User: The target is phage tail assembly chaperone G from Jeotgalibacillus aurantiacus, and the binder is a nanobody. Each chain is numbered sequentially from its first residue.
Target sequence: MEITLQVIDEQNEVEEKHFSVPFVPASTMLAYFEIEEKIENKKQLKPSEIKLYVDLIVKTFRNQFTAEEFFDGVPSHQLMGVITEFILSINKDPYADKKGEPSGERQKTVN
Starting nanobody: DVQLQASGGGSVQAGGSLRLSCVASQNLSGLTLLGWYRQVPGSQRERVALIFFGYINYAGSVEGRFTISRDNAKNSIYLQMNNLKPEDSAVYYCRAQSLGVYWGQGTQVTVSS

Modelled complex:
Amino acid sequence: MEITLQVIDEQNEVEEKHFSVPFVPASTMLAYFEIEEKIENKKQLKPSEIKLYVDLIVKTFRNQFTAEEFFDGVPSHQLMGVITEFILSINKDPYADKKGEPSGERQKTVN
Amino acid sequence: DVQLQASGGGSVQAGGSLRLSCVASQNLSGLTLLGWYRQVPGSQRERVALIFFGYINYAGSVEGRFTISRDNAKNSIYLQMNNLKPEDSAVYYCRAQSLGVYWGQGTQVTVSS
């Protein structure tokens, strides 16, 4: 699993920083279920609820970046998409590609 | 735990429309990440549309033609498919993710030229 953050330097130039983790731990899945229980049946997330998902992302990436760095590093129109792709990855089998997964699967296709 | 029943498929001429429905057969709480996928025999299932609260994402090949929606009171999601093309022919599956990942059995869509 990978996340890219846009970091603006003192010269107002954009640099991409890439972060990865080898797998999504079971503790992430448990915490995800706890978040889902708190926000049941809502049409739209509150800012505090969005932060719950971001705090889970930060923890899953072993604090390689802070929540502040995440929010500052994700373009505003991409925020919900990044969160959604993270949630999709929680249930992805990390070993499927290593066991001869069909070659027709594309990077843009998620579970 | 959660069972999904997809319906509304059928045969239609190119340029036509269909509306797919997916109903959860058991009590659902936290239907937070929902979607439609499709599969042509011999290929992997591909994502067609997702809805996550107010966020909606479409595959590029269907954007502008397909509309995903949800009705929380009926535990249902829908896919309105307009301007159908032969390449849209597939088995369509609904998917829900909350405390687990759940799939519907699928509904066949066949678009003739």
Structures and outcomes here are all computed, not measured: each effect comes from comparing how a structure prediction model rates one interface against another. The first design combines S29A/Y55N/L99A. What do those residues do beforehand, and what happens?

Advisor: In the starting nanobody, S29 in CDR1 has no steady contact with the target. Y55 in CDR2 lies against the target's M80, G81 and T84, and L99 in CDR3 rests on the target's F33.

Together, the three mutations are predicted to be harmful, so the starting nanobody remains the incumbent. N55 keeps only M80, while A99 still touches F33. A29 gains a backbone-to-backbone hydrogen bond with the target's N41, but the pose shifts and the binder's F52 loses T84. A likely reason is the loss of nonpolar surface when tyrosine and leucine give way to smaller side chains, though the trio can't be separated.

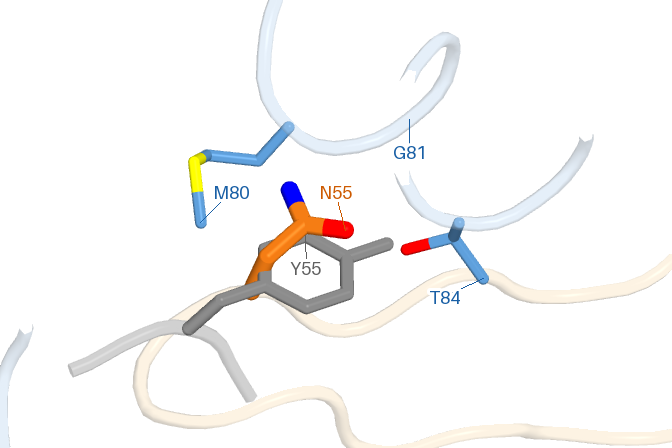
Close-up of Y55N, with the old side chain gray, the new one orange and the target's M80, G81 and T84 blue. Only one of the repeated predictions is pictured each time, with dashes for its possible hydrogen bonds; the text goes by what most predictions agree on, which may be fewer bonds.

User: Next is a single mutation in CDR1, L33I. What does L33 touch, and does the change of shape matter?

Advisor: L33 sits against the target's L88. Isoleucine is just as greasy and about the same size, but branches closer to the backbone.

The mutation is predicted to be harmless, with no real gain either, and the incumbent stays. I33 reaches I87 as well as L88, and the pose shifts enough for the framework residue R45 to touch the target's P102. The near-tie probably reflects one aliphatic side chain standing in for another on a nonpolar patch.

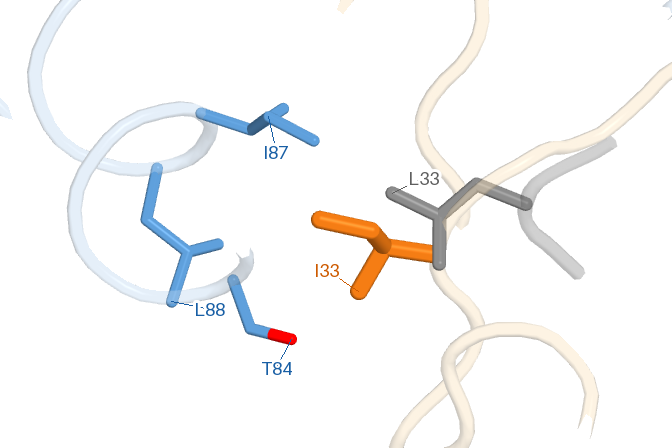
Close-up of L33I beside the target's T84, I87 and L88.

User: Now F52M/Y55D/L99I, which touches CDR2 twice and CDR3 once. What is at stake?

Advisor: F52 has the broadest nonpolar contact of the three, covering the target's L45, Y53, M80, I83, T84 and I87. Y55 covers M80, G81 and T84, and L99 meets F33.

This design underperforms in silico by a wide margin, and the incumbent is kept. The model finds no dependable placement for the variant, so there are no new contacts to read. One plausible factor is that Y55D puts a negative charge where an aromatic ring had lain against M80, but the share of each mutation is unknown.

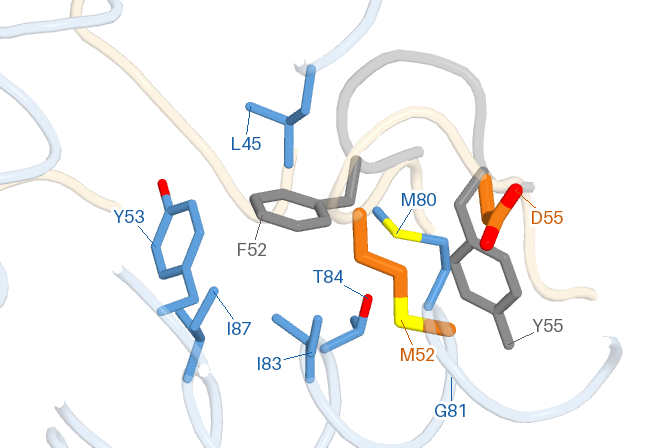
Close-up of F52M and Y55D, laid onto the earlier design's pose, near the target's L45, Y53, M80, G81, I83, T84 and I87.

User: Back to position 33, this time with L33R alone. The target has E85 in that area. Could a positive charge find a partner?

Advisor: It's a fair question, since L33 itself only contacts the nonpolar L88.

In the prediction, L33R comes out far behind the incumbent, which is retained. No reliable pose emerges, so no new salt bridge can be claimed. The likely problem is a long, charged side chain replacing a greasy one beside I87 and L88. That fits with L33I being tolerated, as isoleucine keeps the nonpolar character.

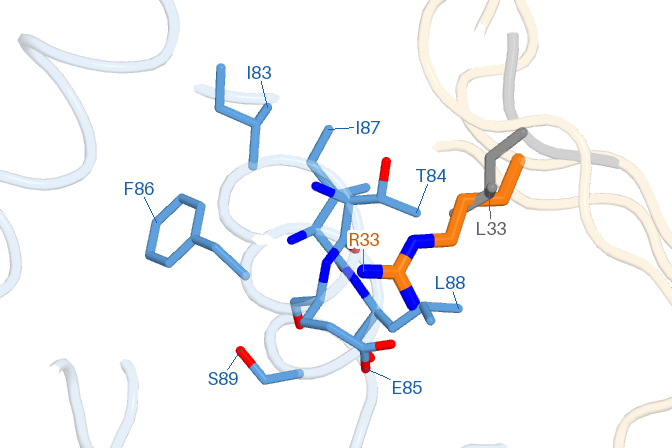
Close-up of L33R, laid onto the earlier design's pose, near the target's I83, T84, E85, F86, I87, L88 and S89.

User: What about S98H in CDR3? Serine is small, and histidine brings a ring.

Advisor: S98 makes only marginal contact with the target's Y32 and F33, so there is little to lose directly.

The mutation is predicted to be roughly neutral, and the incumbent doesn't change. H98 merely grazes E36 instead. The pose shifts, and F52 gives up its contact with T84. The small effect is in keeping with a side chain that is peripheral both before and after.

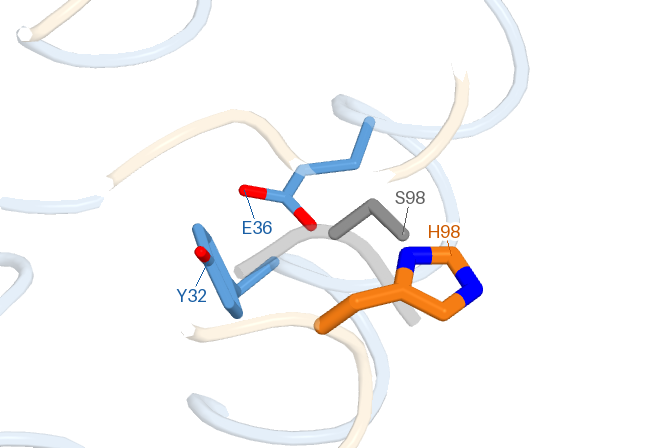
Close-up of S98H beside the target's Y32 and E36.

User: The next design changes three neighbors in CDR2: F53G/G54I/Y55L. What do they hold?

Advisor: F53 packs across the target's I39, K42, K43, Q44 and L45. G54 forms a backbone-to-backbone hydrogen bond with K43, and Y55 covers M80, G81 and T84.

The combination is predicted to be strongly harmful, so the incumbent carries on. The model can't place this variant with confidence. F53G removes an entire aromatic side chain, which probably costs much of the contact with the target's 39–45 stretch. G54I and Y55L may contribute too, and this design can't apportion the damage.

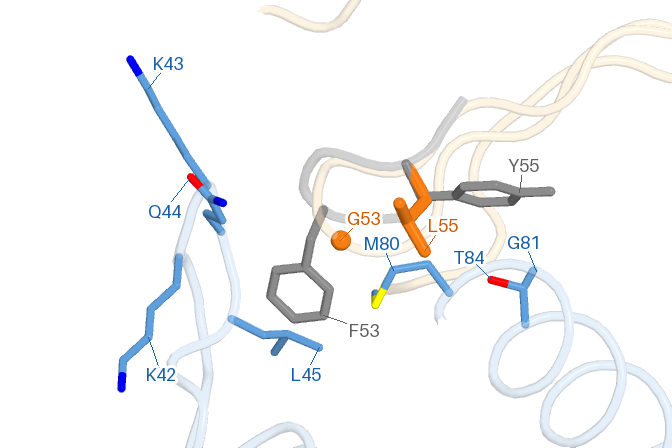
Close-up of F53G and Y55L, laid onto the earlier design's pose, near the target's K42, K43, Q44, L45, M80, G81 and T84.

User: Then F52T/G100R. One is in CDR2, the other in CDR3.

Advisor: F52 is the residue set among L45, Y53, M80, I83, T84 and I87 of the target. G100 only brushes F33.

This pair falls far short of the incumbent in silico, and nothing is carried forward. Again there is no trustworthy pose. Threonine is smaller and more polar than phenylalanine, so it would be expected to fill that nonpolar site poorly. Whether G100R adds to the harm can't be told from the pair.

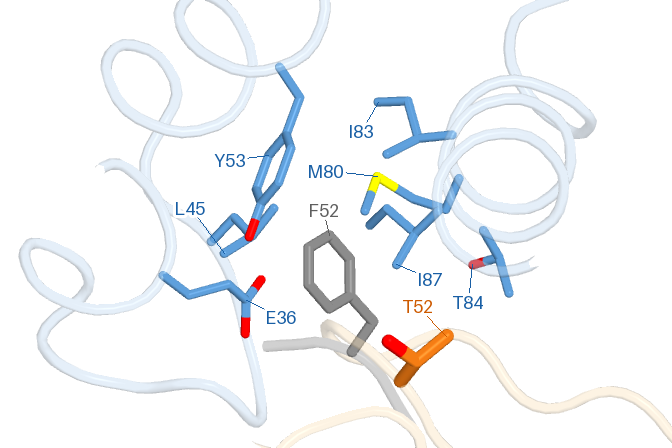
Close-up of F52T near the target's E36, L45, Y53, M80, I83, T84 and I87.

User: Consider G54I/Y55R, leaving F53 alone this time.

Advisor: That puts two contacts at risk: the backbone hydrogen bond between G54 and the target's K43, and the packing of Y55 on M80, G81 and T84.

The model rates the design as much worse than the incumbent, which stays in place. It offers no confident arrangement for either new residue. Y55R swaps an aromatic ring for a flexible, positively charged chain, a doubtful match for M80. G54I adds bulk where there was no side chain, so either mutation, or both, could be responsible.

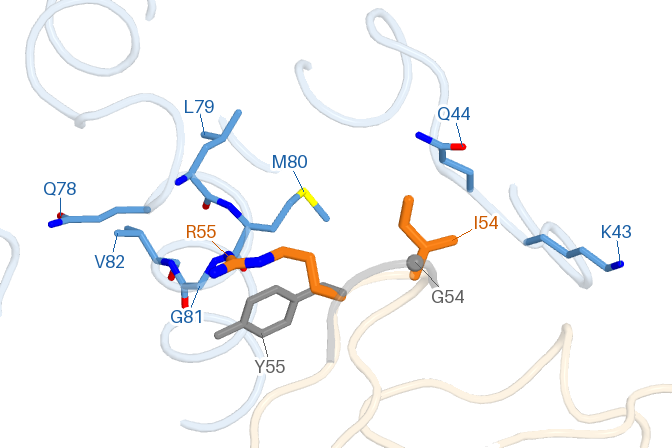
Close-up of Y55R and G54I, laid onto the earlier design's pose, near the target's K43, Q44, Q78, L79, M80, G81 and V82.

User: R95I is a single mutation at the start of CDR3. Does R95 matter to the target?

Advisor: Not much by direct contact: it only skims L88.

Even so, R95I is predicted to be severely harmful, and the incumbent holds. The binding pose is no longer confidently predicted. The contacts don't explain so large an effect. R95 may matter more to the nanobody's own loop than to the target, but that is only a possibility.

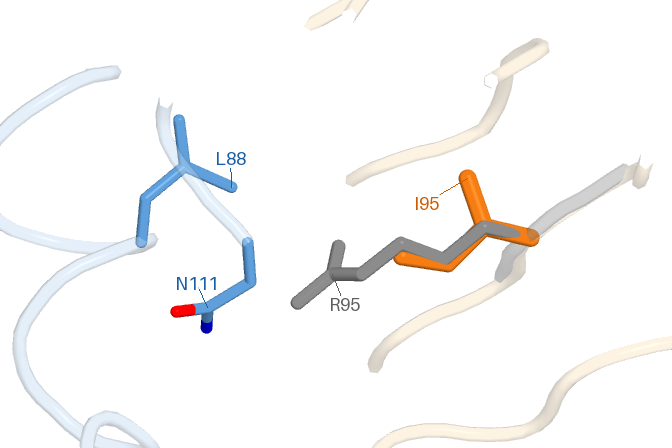
Close-up of R95I, laid onto the earlier design's pose, near the target's L88 and N111.

User: F53L/Y55F is gentler, since both positions stay nonpolar. How does it do?

Advisor: Here F53 starts from its contacts with I39, K42, K43, Q44 and L45, and Y55 from M80, G81 and T84.

The design comes out behind in the prediction, plainly but without the collapse seen for harsher CDR2 changes. The incumbent stays. L53 keeps I39, K42 and L45 and gains a backbone-to-backbone hydrogen bond with Q44, while F55 retains only M80. The pose shifts as well. Leucine lacks the aromatic ring and phenylalanine lacks tyrosine's hydroxyl, so either loss could contribute.

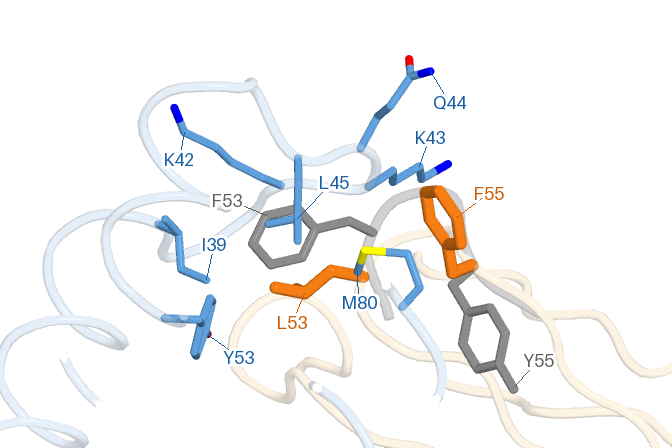
Close-up of F53L and Y55F beside the target's I39, K42, K43, Q44, L45, Y53 and M80.

User: Now L99R alone, in CDR3. L99 rests on the target's F33, so is a charge tolerable there?

Advisor: The surroundings are mixed: F33 is aromatic, but the acidic E36, E37 and E40 are in the same region of the target.

L99R outperforms the incumbent in silico and becomes the new incumbent. R99 still packs on F33. The pose shifts, T32 in CDR1 gains contact with I39, and F52 loses T84. A reasonable inference is that a positive charge suits this acidic neighborhood, although no salt bridge from R99 is listed at this stage.

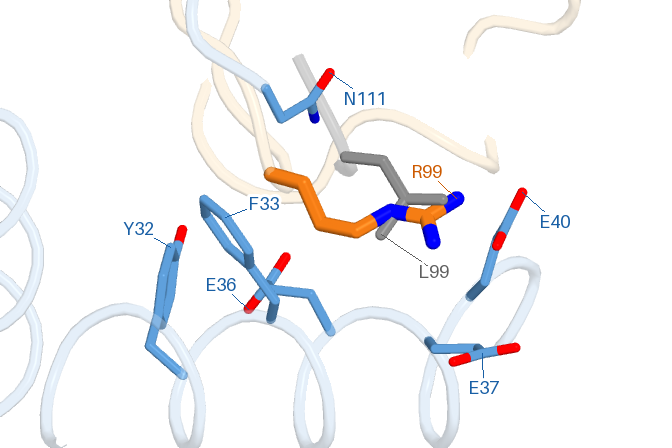
Close-up of L99R beside the target's Y32, F33, E36, E37, E40 and N111.

User: With R99 in place, try Q97Y by itself. What is Q97 doing now?

Advisor: In the new incumbent, Q97 forms a hydrogen bond with the target's Y32. A tyrosine could offer more surface to the nonpolar residues nearby.

Alone, the mutation is predicted to be very harmful, and the L99R design remains the incumbent. Y97 does pack on I87, L88 and N91, but the pose shifts and S98 loses its backbone hydrogen bond to Y32. The added packing doesn't explain the poor result. The lost hydrogen bonds may be part of it.

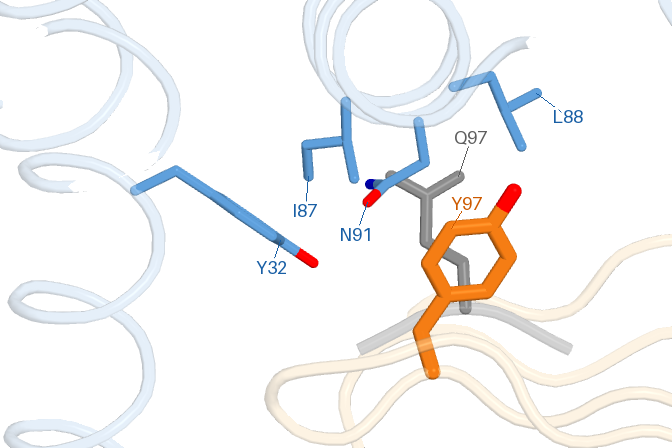
Close-up of Q97Y beside the target's Y32, I87, L88 and N91.

User: Next, F52L/G100P/Y102H on the same incumbent. Leucine at least stays greasy.

Advisor: F52 now packs on L45, Y53, M80 and I87. G100 and Y102, both in CDR3, have no steady contact with the target.

The design lags far behind the incumbent in the prediction and is dropped. No confident pose is available. Leucine is nonpolar but has no aromatic ring, which may weaken the fit beside Y53 and M80. Proline can also restrict a loop, so the blame can't be pinned on F52L.

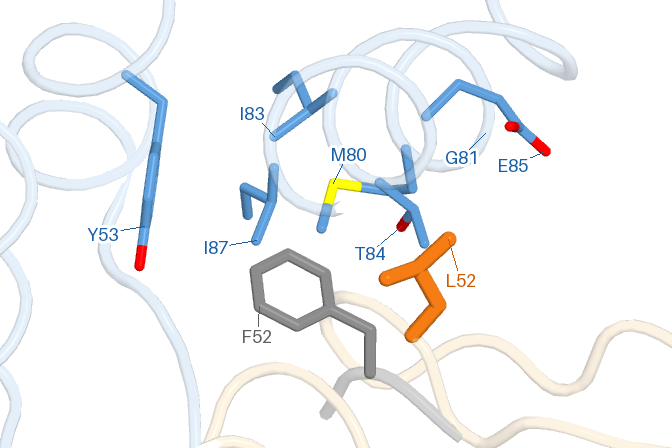
Close-up of F52L, laid onto the earlier design's pose, near the target's Y53, M80, G81, I83, T84, E85 and I87.

User: Q97Y returns, now with two CDR1 mutations: G30Y/L31S/Q97Y. Does the company change anything?

Advisor: Before the change, G30 barely reaches E40 and N41, L31 has no steady target contact, and Q97 bonds to Y32.

This time the combination is predicted to be helpful, and it replaces the incumbent. Y30 packs on K43 and S31 on I39. Y97 packs on Y32, I87 and N91, with a hydrogen bond to N91. L33 also gains I87 and S98 gains a hydrogen bond to E36, while T32 loses its contacts with E36 and I39. Since Q97Y fails alone on the same background, its value seems to depend on one or both CDR1 mutations. Which one is unresolved.

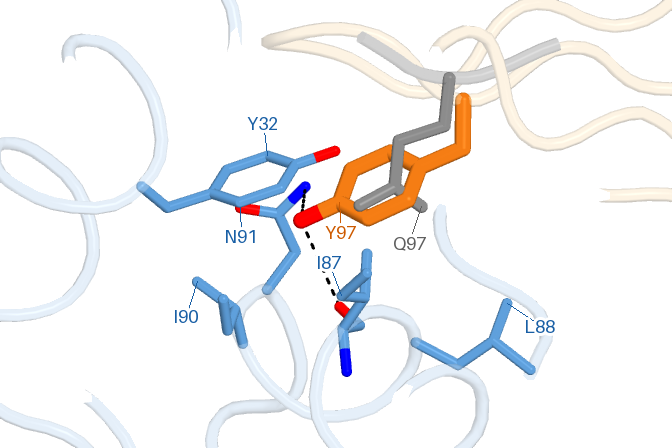
Close-up of Q97Y beside the target's Y32, I87, L88, I90 and N91.

User: L33I also comes back, paired with N57E in CDR2. Isn't E57 risky near the target's E85?

Advisor: On charge alone, yes. In this incumbent L33 packs on T84, I87 and L88, while N57 has no steady target contact.

Yet the pair comes out ahead in the prediction and becomes the incumbent. I33 keeps I87 and L88, and E57 does sit close to the like-charged E85. Elsewhere, S31 gains a hydrogen bond to E36, L50 touches T84, and Y97 bonds to the backbone of L88, while S98 loses its bond to E36. The contacts don't show why N57E would help, and the gain belongs to the pair.

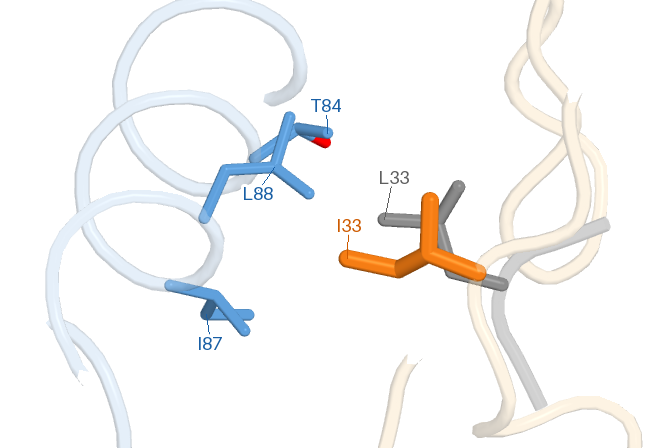
Close-up of L33I beside the target's T84, I87 and L88.

User: Finally, F53D alone. With K42 and K43 close by, could an acid do better than phenylalanine?

Advisor: F53 still spans I39, K42, K43, Q44 and L45, so the acid has to make up for that packing.

It doesn't, according to the model: F53D is predicted to be harmful, and the incumbent stands. D53 touches only Q44 and L45, with a hydrogen bond to the backbone of L45. The pose shifts, and R99 loses a salt bridge with E40. Aspartate is too small and polar to replace the ring's packing, which probably outweighs any attraction to the lysines.

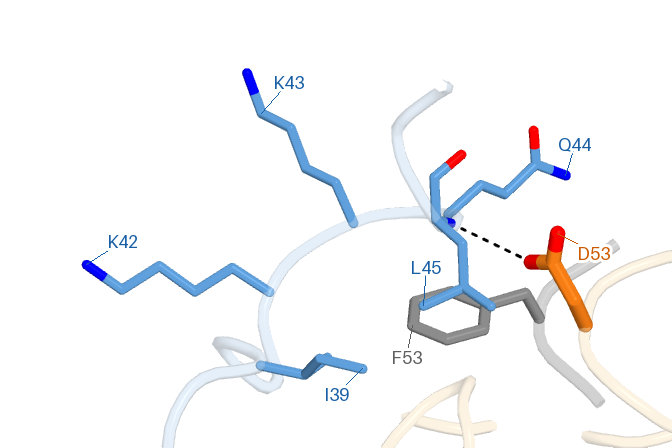
Close-up of F53D beside the target's I39, K42, K43, Q44 and L45.

User: So which design ends up on top?

Advisor: The best is the one carrying G30Y/L31S/L33I/N57E/Q97Y/L99R, predicted to be far better than the starting nanobody. Its pose is confidently modelled, but whether it really binds is unknown.
Final nanobody: DVQLQASGGGSVQAGGSLRLSCVASQNLSYSTILGWYRQVPGSQRERVALIFFGYIEYAGSVEGRFTISRDNAKNSIYLQMNNLKPEDSAVYYCRAYSRGVYWGQGTQVTVSS

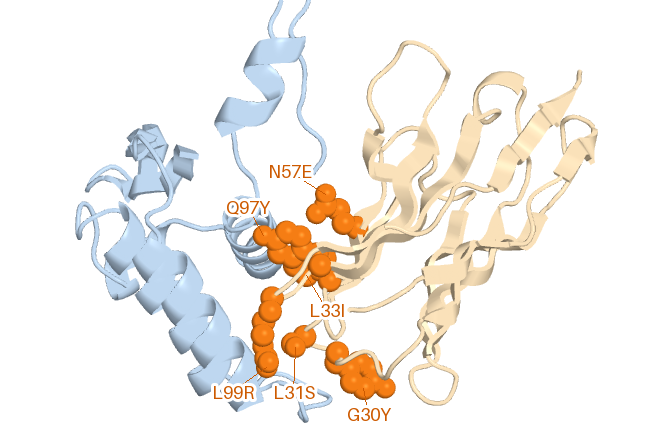
The whole final complex, with the target pale blue, the binder pale orange and the side chains that differ from the start shown as orange spheres.

User: What does this target want from a binder?

Advisor: The predictions favor an aromatic core in CDR2. F52 sits among the target's Y53, M80 and I87, F53 covers I39 through L45, and Y55 covers M80, G81 and T84. Every replacement tried at these positions ranks lower, but only F53D is tested alone, so the evidence for F52 and Y55 is less direct. Keeping G54 also looks prudent, as both designs with G54I fail alongside other mutations.

Position 33 needs an uncharged aliphatic side chain against I87 and L88: isoleucine is tolerated, arginine is not. Position 99 favors arginine, which in the final model packs on F33 and E36 and forms a salt bridge with E40. Y97 is favored only in the company of G30Y and L31S, where it ends up near Y32, I87, L88 and N91. R95 is best left alone, even though its contacts don't say why. R47, which forms a salt bridge with E85, is untested but worth keeping.

What to avoid is charge on the nonpolar I87/L88 patch, and small or polar substitutes for the CDR2 aromatics. N57E remains an open question: it belongs to a winning pair, but its closeness to E85 is no reason to place acids there in general.